# Designing a minibinder for a Fido domain-containing protein

A tyrosine stands out from one helix of the target, with hydrophobic side chains nearby and charged residues around the wider site. The target is a Fido domain-containing protein from Candidatus Woesearchaeota, possibly a single domain of it, and the binder is an 89-residue minibinder. Every structure here is a prediction, and binding outcomes are inferred from those models without any measurement.

Target sequence: MYNLKDLVRMNQEIGESGQLRDSSSITFALSLTKQKKSWLYELSYLIRSMLIDHPFVDGNKRTAYILCCLYFEDHQFSFQDELLVKTVHVIAKKNIQDINKIGRMILKCLMNND

Starting binder: DDDDDDDDPLSRRVIRVIWSRFRKYLRSKGLDSPFASFDEDDIADNKEVRRAFFRVLLYDGDDDDSEDDLLSDFLAAFKKLLRRRAAAQ

Predicted complex (target, then binder):
Amino acid sequence: MYNLKDLVRMNQEIGESGQLRDSSSITFALSLTKQKKSWLYELSYLIRSMLIDHPFVDGNKRTAYILCCLYFEDHQFSFQDELLVKTVHVIAKKNIQDINKIGRMILKCLMNND
Amino acid sequence: DDDDDDDDPLSRRVIRVIWSRFRKYLRSKGLDSPFASFDEDDIADNKEVRRAFFRVLLYDGDDDDSEDDLLSDFLAAFKKLLRRRAAAQ
């Protein structure tokens, strides 16, 4: 759905340079998005790369946040802003690498409109 | 130079997302009245405000800055923008 140029643009628009420190982790994550997996697994791999492997020189957490927002808007999901911010922090701070756990944490950010 | 980057559909989407989050953040802080004179173009035209906002909202541990310092920087940038707009009336 999004390519590397798109991610660089997101990093630029949140106020950083768009420069990559190391592209290997994020290009691997992008290659996984071509495997016709769910949107949630695609997003989970991309934000794991940004939050754990830090491909950008700066603004990795902020870029991951924007990417989540765009994915939610692409799927017309409403989400809880404060919980998304907390989720991005927790994944980075606790070094959470389990894709299934990351996916469940992302899903908890969505509004439940029962 | 300005043509292609300013017209990028993704860039416009990102700015609109930032604007939406910025409004919600200001509302939660009780800054509704000052921000009522702002629109999406104010965020699009003020990269320093966007950077300061996101740095405080999503503290990045890579920089070693404290959250309190980033909050102070954001409030300073925001107050400077408000003061400039008030003086322009």
């Amino acid at each position: 759905m999004y390519n590397l140029k798109d991610l660089v643009r997101m990093n630029q628009e949140i106020g950083e340079s768009g420069q990559l420190r190391d592209s290997s982790s994020i290009t691997f994550a992008l290659s996984l998005t071509k495997q016709k997996k769910s949107w949630l697994y695609e997003l989970s791999y991309l934000i794991r790369s940004m939050l754990i492997d830090h491909p950008f020189v700066d603004g990795n957490k902020r870029t991951a946040y924007i990417l989540c927002c765009l994915y939610f808007e692409d799927h017309q999901f409403s989400f809880q802003d404060e919980l998304l911010v907390k989720t991005v922090h927790v994944i980075a701070k606790k070094n959470i690498q389990d894709i299934n756990k990351i996916g469940r944490m992302i899903l908890k950010c969505l509004m439940n409109n029962d | 130079d300005d043509d292609d980057d300013d017209d990028d559909p993704l860039s416009r989407r990102v700015i609109r997302v930032i604007w939406s989050r910025f409004r919600k953040y200001l509302r939660s802080k009780g800054l509704d009245s000052p921000f009522a004179s702002f629109d999406e173009d104010d965020i699009a035209d003020n990269k320093e405000v966007r950077r300061a906002f996101f740095r405080v909202l999503l503290y990045d541990g890579d920089d070693d800055d404290s959250e309190d310092d980033l909050l102070s920087d954001f409030l300073a940038a925001f107050k400077k923008l408000l003061r400039r707009r008030a003086a322009a009336q």

Each step makes one or more swaps in the baseline, meaning the best binder so far.

## Step 1: K24V

K24V leaves predicted binding about the same. In binder helix 1, K24 forms a salt bridge with target D81, whereas the short, neutral valine finds no steady partner. This bridge therefore seems dispensable. The starting design remains the baseline.

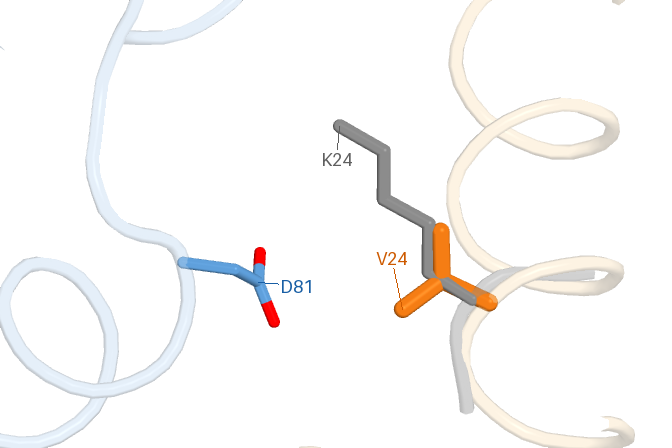
K24V near target D81, with the old side chain in gray, the new one in orange and target residues in blue. In every panel, a dashed line is a polar contact in that particular model; the discussion ignores those that don't recur across predictions.

## Step 2: S11D

S11D makes little difference to predicted binding and is not kept. The helix 1 serine hydrogen-bonds to target R9 and E13. Aspartate rests against both without those bonds and brings its negative charge close to that of E13. Binder D5 and D8 also lose their salt bridges to target R9, which suggests that this polar network contributes little.

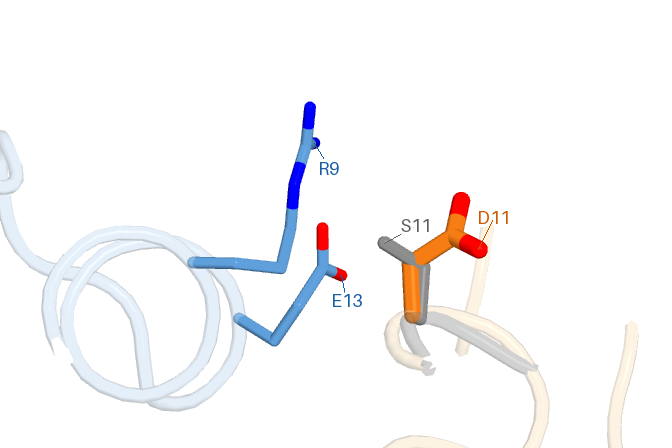
S11D with target R9 and E13.

## Step 3: R21Q/K47R/D73G

With R21Q/K47R/D73G, the modelled interface holds level, so the baseline stays. Binder R21, in helix 1, lies against target Y65 and F79 and pairs with D81. Glutamine gives up the charge pair, hydrogen-bonds to target Y65 and touches C69. In helix 3, the new R47 adds hydrogen bonds to the backbone of target G15 and E16, while position 73 in helix 4 has no steady contact either way. Binder V14 and F54 lose some packing, so gains and losses may cancel.

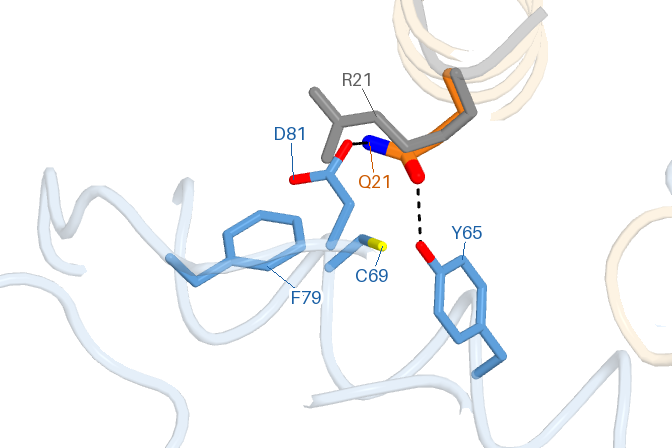
R21Q with target Y65, C69, F79 and D81.

## Step 4: V17I/R21Q/P34L

Predicted binding is essentially unchanged by V17I/R21Q/P34L, and none of these swaps is carried forward. In binder helix 1, V17 touches target C69, and the larger isoleucine also reaches I66 and L70. Binder Q21 replaces the arginine's salt bridge with hydrogen bonds to target Y65 and D81. Loop position 34 has no steady partner before or after. The wider hydrophobic contact brings no net benefit in this combination.

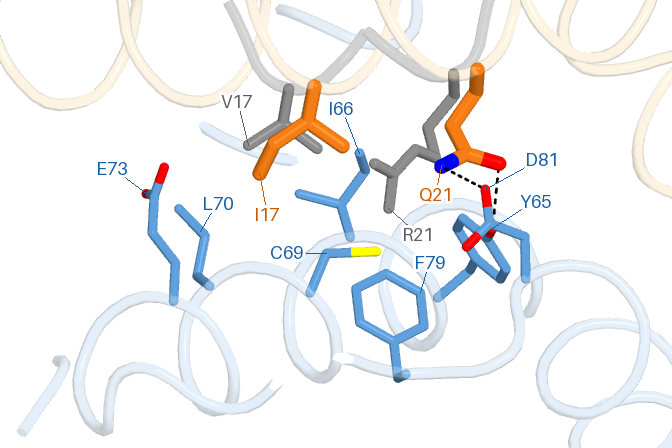
R21Q and V17I with target Y65, I66, C69, L70, E73, F79 and D81.

## Step 5: R55S

R55S has no clear effect on predicted binding. The helix 3 arginine only grazes target R62, and serine makes no lasting contact, so there is apparently little to lose. The baseline keeps R55.

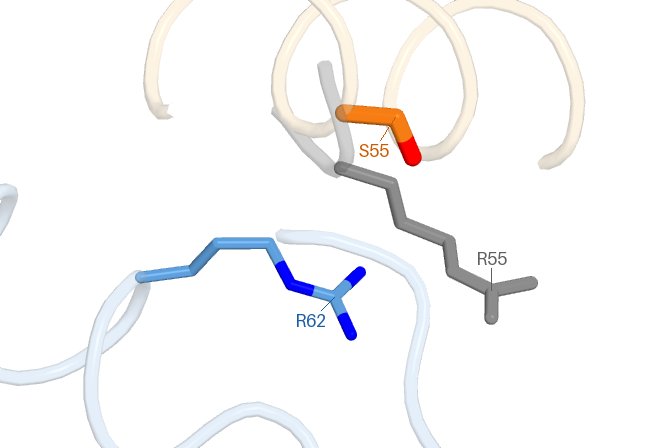
R55S with target R62.

## Step 6: D62E

After D62E, predicted binding is neither stronger nor weaker. The aspartate, in a binder loop, has no steady partner, while the longer glutamate forms a salt bridge with target K93. Elsewhere, binder D5 loses its bridge to target R9. A charge pair on a flexible loop may gain little over contact with water. The swap is dropped.

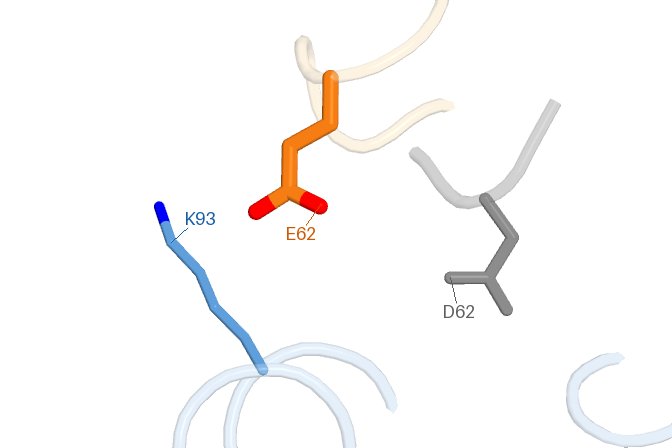
D62E with target K93, the old binder superimposed on the new pose.

## Step 7: D5E

D5E is neutral for predicted binding, and the baseline stands. In the binder's N-terminal loop, D5 pairs with target R9, whereas glutamate sits near the like-charged target E13. Trading attraction for possible repulsion at no evident cost suggests that this acidic tail is peripheral.

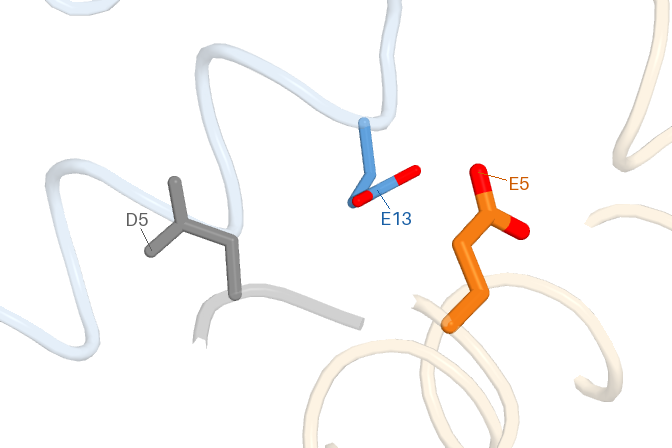
D5E with target E13, the old binder superimposed on the new pose.

## Step 8: V17I/G61P/L81A

V17I/G61P/L81A is predicted to improve binding, and all three swaps enter the baseline. Isoleucine at binder position 17 keeps the valine's contact with target C69 and adds L70. Binder L10 and V14 also settle against that leucine, and binder R21 gains a hydrogen bond to target Y65.

Closer hydrophobic packing along helix 1 is a plausible cause, but V17I brings no gain with its partners in step 4. Binder positions 61 (loop) and 81 (helix 4) have no steady target contact before or after, though proline could stiffen the loop and alanine could alter the binder's own packing. No single swap can take the credit.

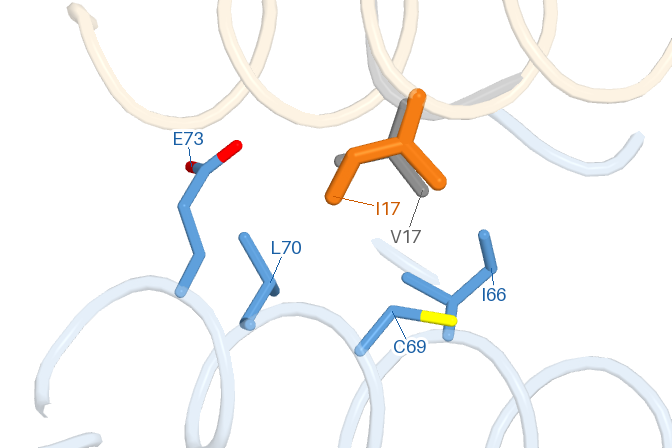
V17I with target I66, C69, L70 and E73.

## Step 9: S11K/R21V/D63E

S11K/R21V/D63E roughly matches the new baseline in predicted binding and is set aside. Binder K11 still lies against target E13 but lacks the serine's hydrogen bond. Valine at 21 merely brushes target Y65, losing the arginine's hydrogen bond there and its salt bridge to D81. In the binder loop, E63 preserves the aspartate's pairing with target K61. The lost polar bonds appear inessential, at least in this combination.

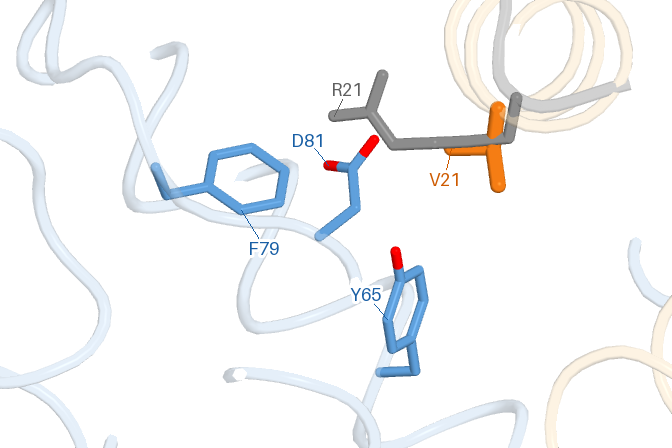
R21V with target Y65, F79 and D81.

## Step 10: L58F

The modelled interface neither improves nor deteriorates with L58F. The helix 3 leucine contacts target R62, Y65 and V85, and the larger ring extends that packing to K61, V88 and H89. Meanwhile binder L57 shifts from target Y65 to V85, and binder V14 loses target L70. These rearrangements may offset the wider coverage. Leucine stays.

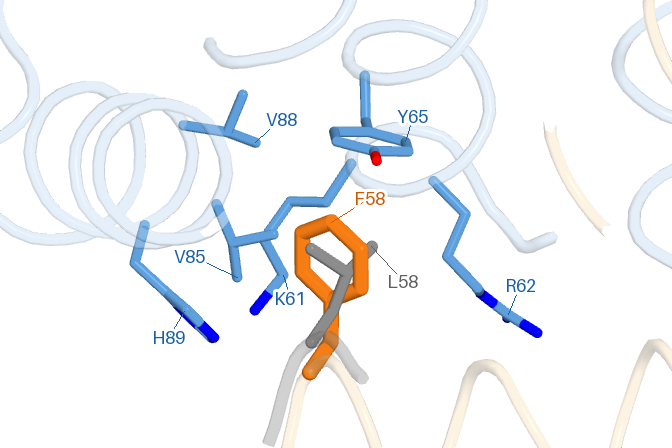
L58F with target K61, R62, Y65, V85, V88 and H89.

## Step 11: F54M

F54M gives stronger predicted binding and joins the baseline. In binder helix 3, phenylalanine sits against target I14, R62, Y65 and I66, and methionine keeps all but Y65. Binder R55 now leans on target R62 and binder L58 on target H89, although binder V14, K47 and R50 lose some packing. A slim, flexible side chain probably fits this largely hydrophobic patch more easily than a rigid ring, letting the end of the helix settle.

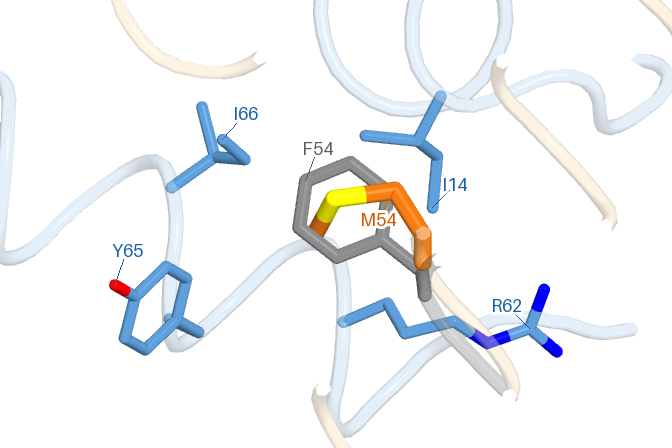
F54M with target I14, R62, Y65 and I66.

## Step 12: L58F

Repeated on the M54 baseline, L58F again leaves predicted binding about level. The ring adds target K61, V85 and V88 to the leucine's contacts with R62, Y65 and H89. However, the backbone hydrogen bonds from binder positions 58 and 59 to target H89 disappear, possibly cancelling the extra packing. The swap is not kept.

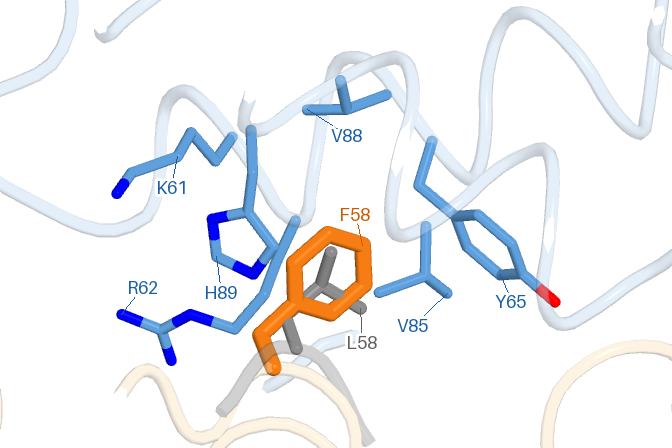
L58F with target K61, R62, Y65, V85, V88 and H89.

## Step 13: L10V

L10V barely moves predicted binding, so the baseline is retained. The helix 1 leucine touches target D6, R9, M10 and L70. Valine keeps target D6 and M10, gives up the others and picks up Y2. Binder V14 also gains contact with target M10, which may help make up for the smaller side chain.

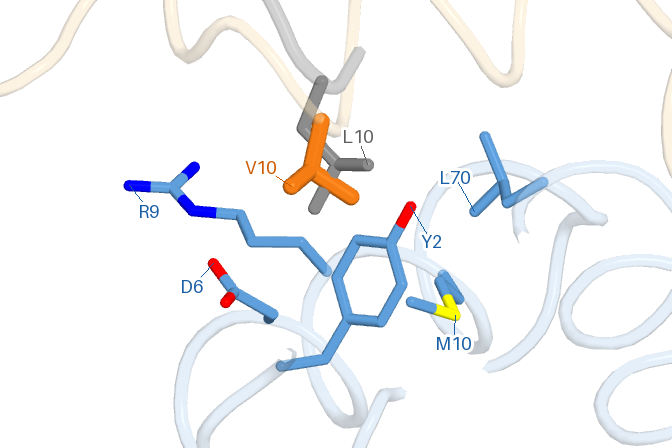
L10V with target Y2, D6, R9, M10 and L70.

## Step 14: L10Y/L58I/Y59Q

With L10Y/L58I/Y59Q, the modelled interface deteriorates, and the swaps are discarded. Binder Y10 lies against target Y2 and D6, losing the leucine's contacts with R9, M10 and L70. Binder I58 keeps target R62 and Y65 and adds K61 and V85, but leaves H89, which the loop's new Q59 only skims. The backbone hydrogen bonds to that histidine are gone.

Binder R13 also loses its hydrogen bond to target Y2, and binder D62 its salt bridge to target K93. Both regions seem to loosen, but the responsible swap cannot be singled out.

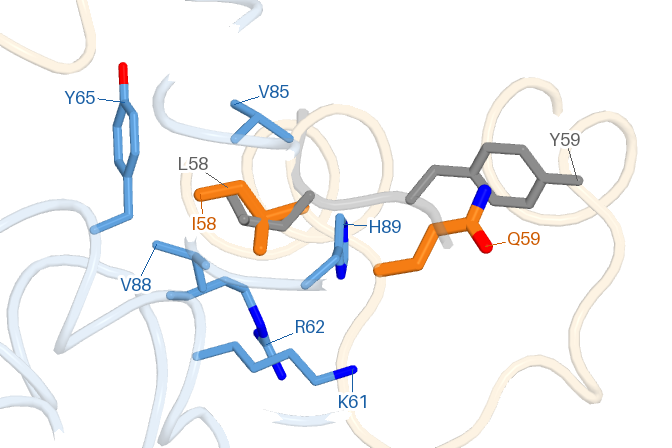
L58I and Y59Q with target K61, R62, Y65, V85, V88 and H89.

## Step 15: M54W

M54W is predicted to impair binding severely, so methionine stays. Tryptophan touches target I14, R62 and I66, as methionine does, and adds Y65. Further along, binder R55 loses target R62, while binder L58 loses its packing and Y59 its backbone hydrogen bond with target H89. The bulky indole probably props this end of helix 3 away from the target. That reading fits the predicted order at position 54: methionine, then phenylalanine, then tryptophan.

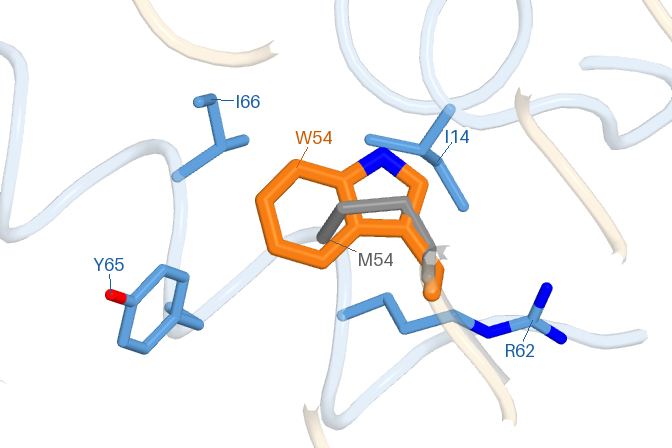
M54W with target I14, R62, Y65 and I66.

## Step 16: D5G/R21Q/D32Y

D5G/R21Q/D32Y produces no appreciable change in predicted binding and is not adopted. Binder Q21 keeps the hydrogen bond to target Y65 and replaces the salt bridge to D81 with a hydrogen bond, again suggesting that charge is optional here. In the binder's loops, D5 has no steady contact in this baseline and glycine only grazes target R9 and E13, while position 32 remains without a partner.

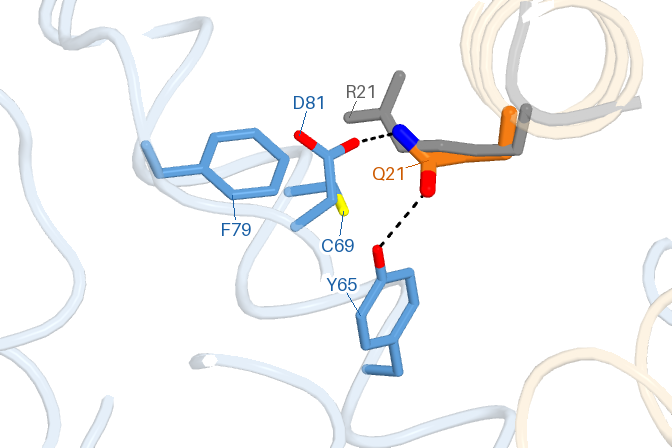
R21Q with target Y65, C69, F79 and D81.

## The final design

The best design is the baseline from step 11, carrying V17I/F54M/G61P/L81A. Its predicted binding is far stronger than that of the starting binder, and its interface is modelled with confidence.

Final binder: DDDDDDDDPLSRRVIRIIWSRFRKYLRSKGLDSPFASFDEDDIADNKEVRRAFMRVLLYDPDDDDSEDDLLSDFLAAFKKALRRRAAAQ

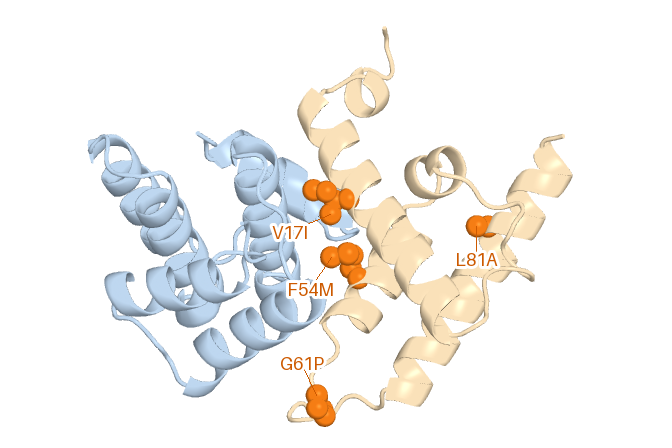
The final complex, with the target in pale blue, the binder in pale orange and side chains that differ from the start as orange spheres.

## What this target wants from a binder

The predictions favor moderately sized hydrophobic side chains on two binder helices. On helix 1, L10, V14, I17 and I18 cover target M10, I14, I66, C69 and L70, although isoleucine at 17 is supported only as part of a combined swap. On helix 3, position 54 shows the clearest preference: flexible methionine against target I14, R62 and I66. Binder L57 and L58 cover target Y65, and the backbone at 58 and 59 hydrogen-bonds to target H89. Valine at binder position 10 and phenylalanine at 58 are tolerated without predicted gain.

Around this core, binder R13 pairs with target E73 and D74, binder R50 with target E13, and the binder's acidic loop with target K61 and K93. The two arginines are never swapped, so their importance is untested. The polar positions tried at 5, 11, 21, 24, 55 and 62 appear forgiving.

The predictions argue against aromatic bulk at binder position 54, above all tryptophan, and against the L10Y/L58I/Y59Q combination. A side chain that touches more of the target does not necessarily improve predicted binding, so each swap should also be judged by the contacts its neighbors keep or lose.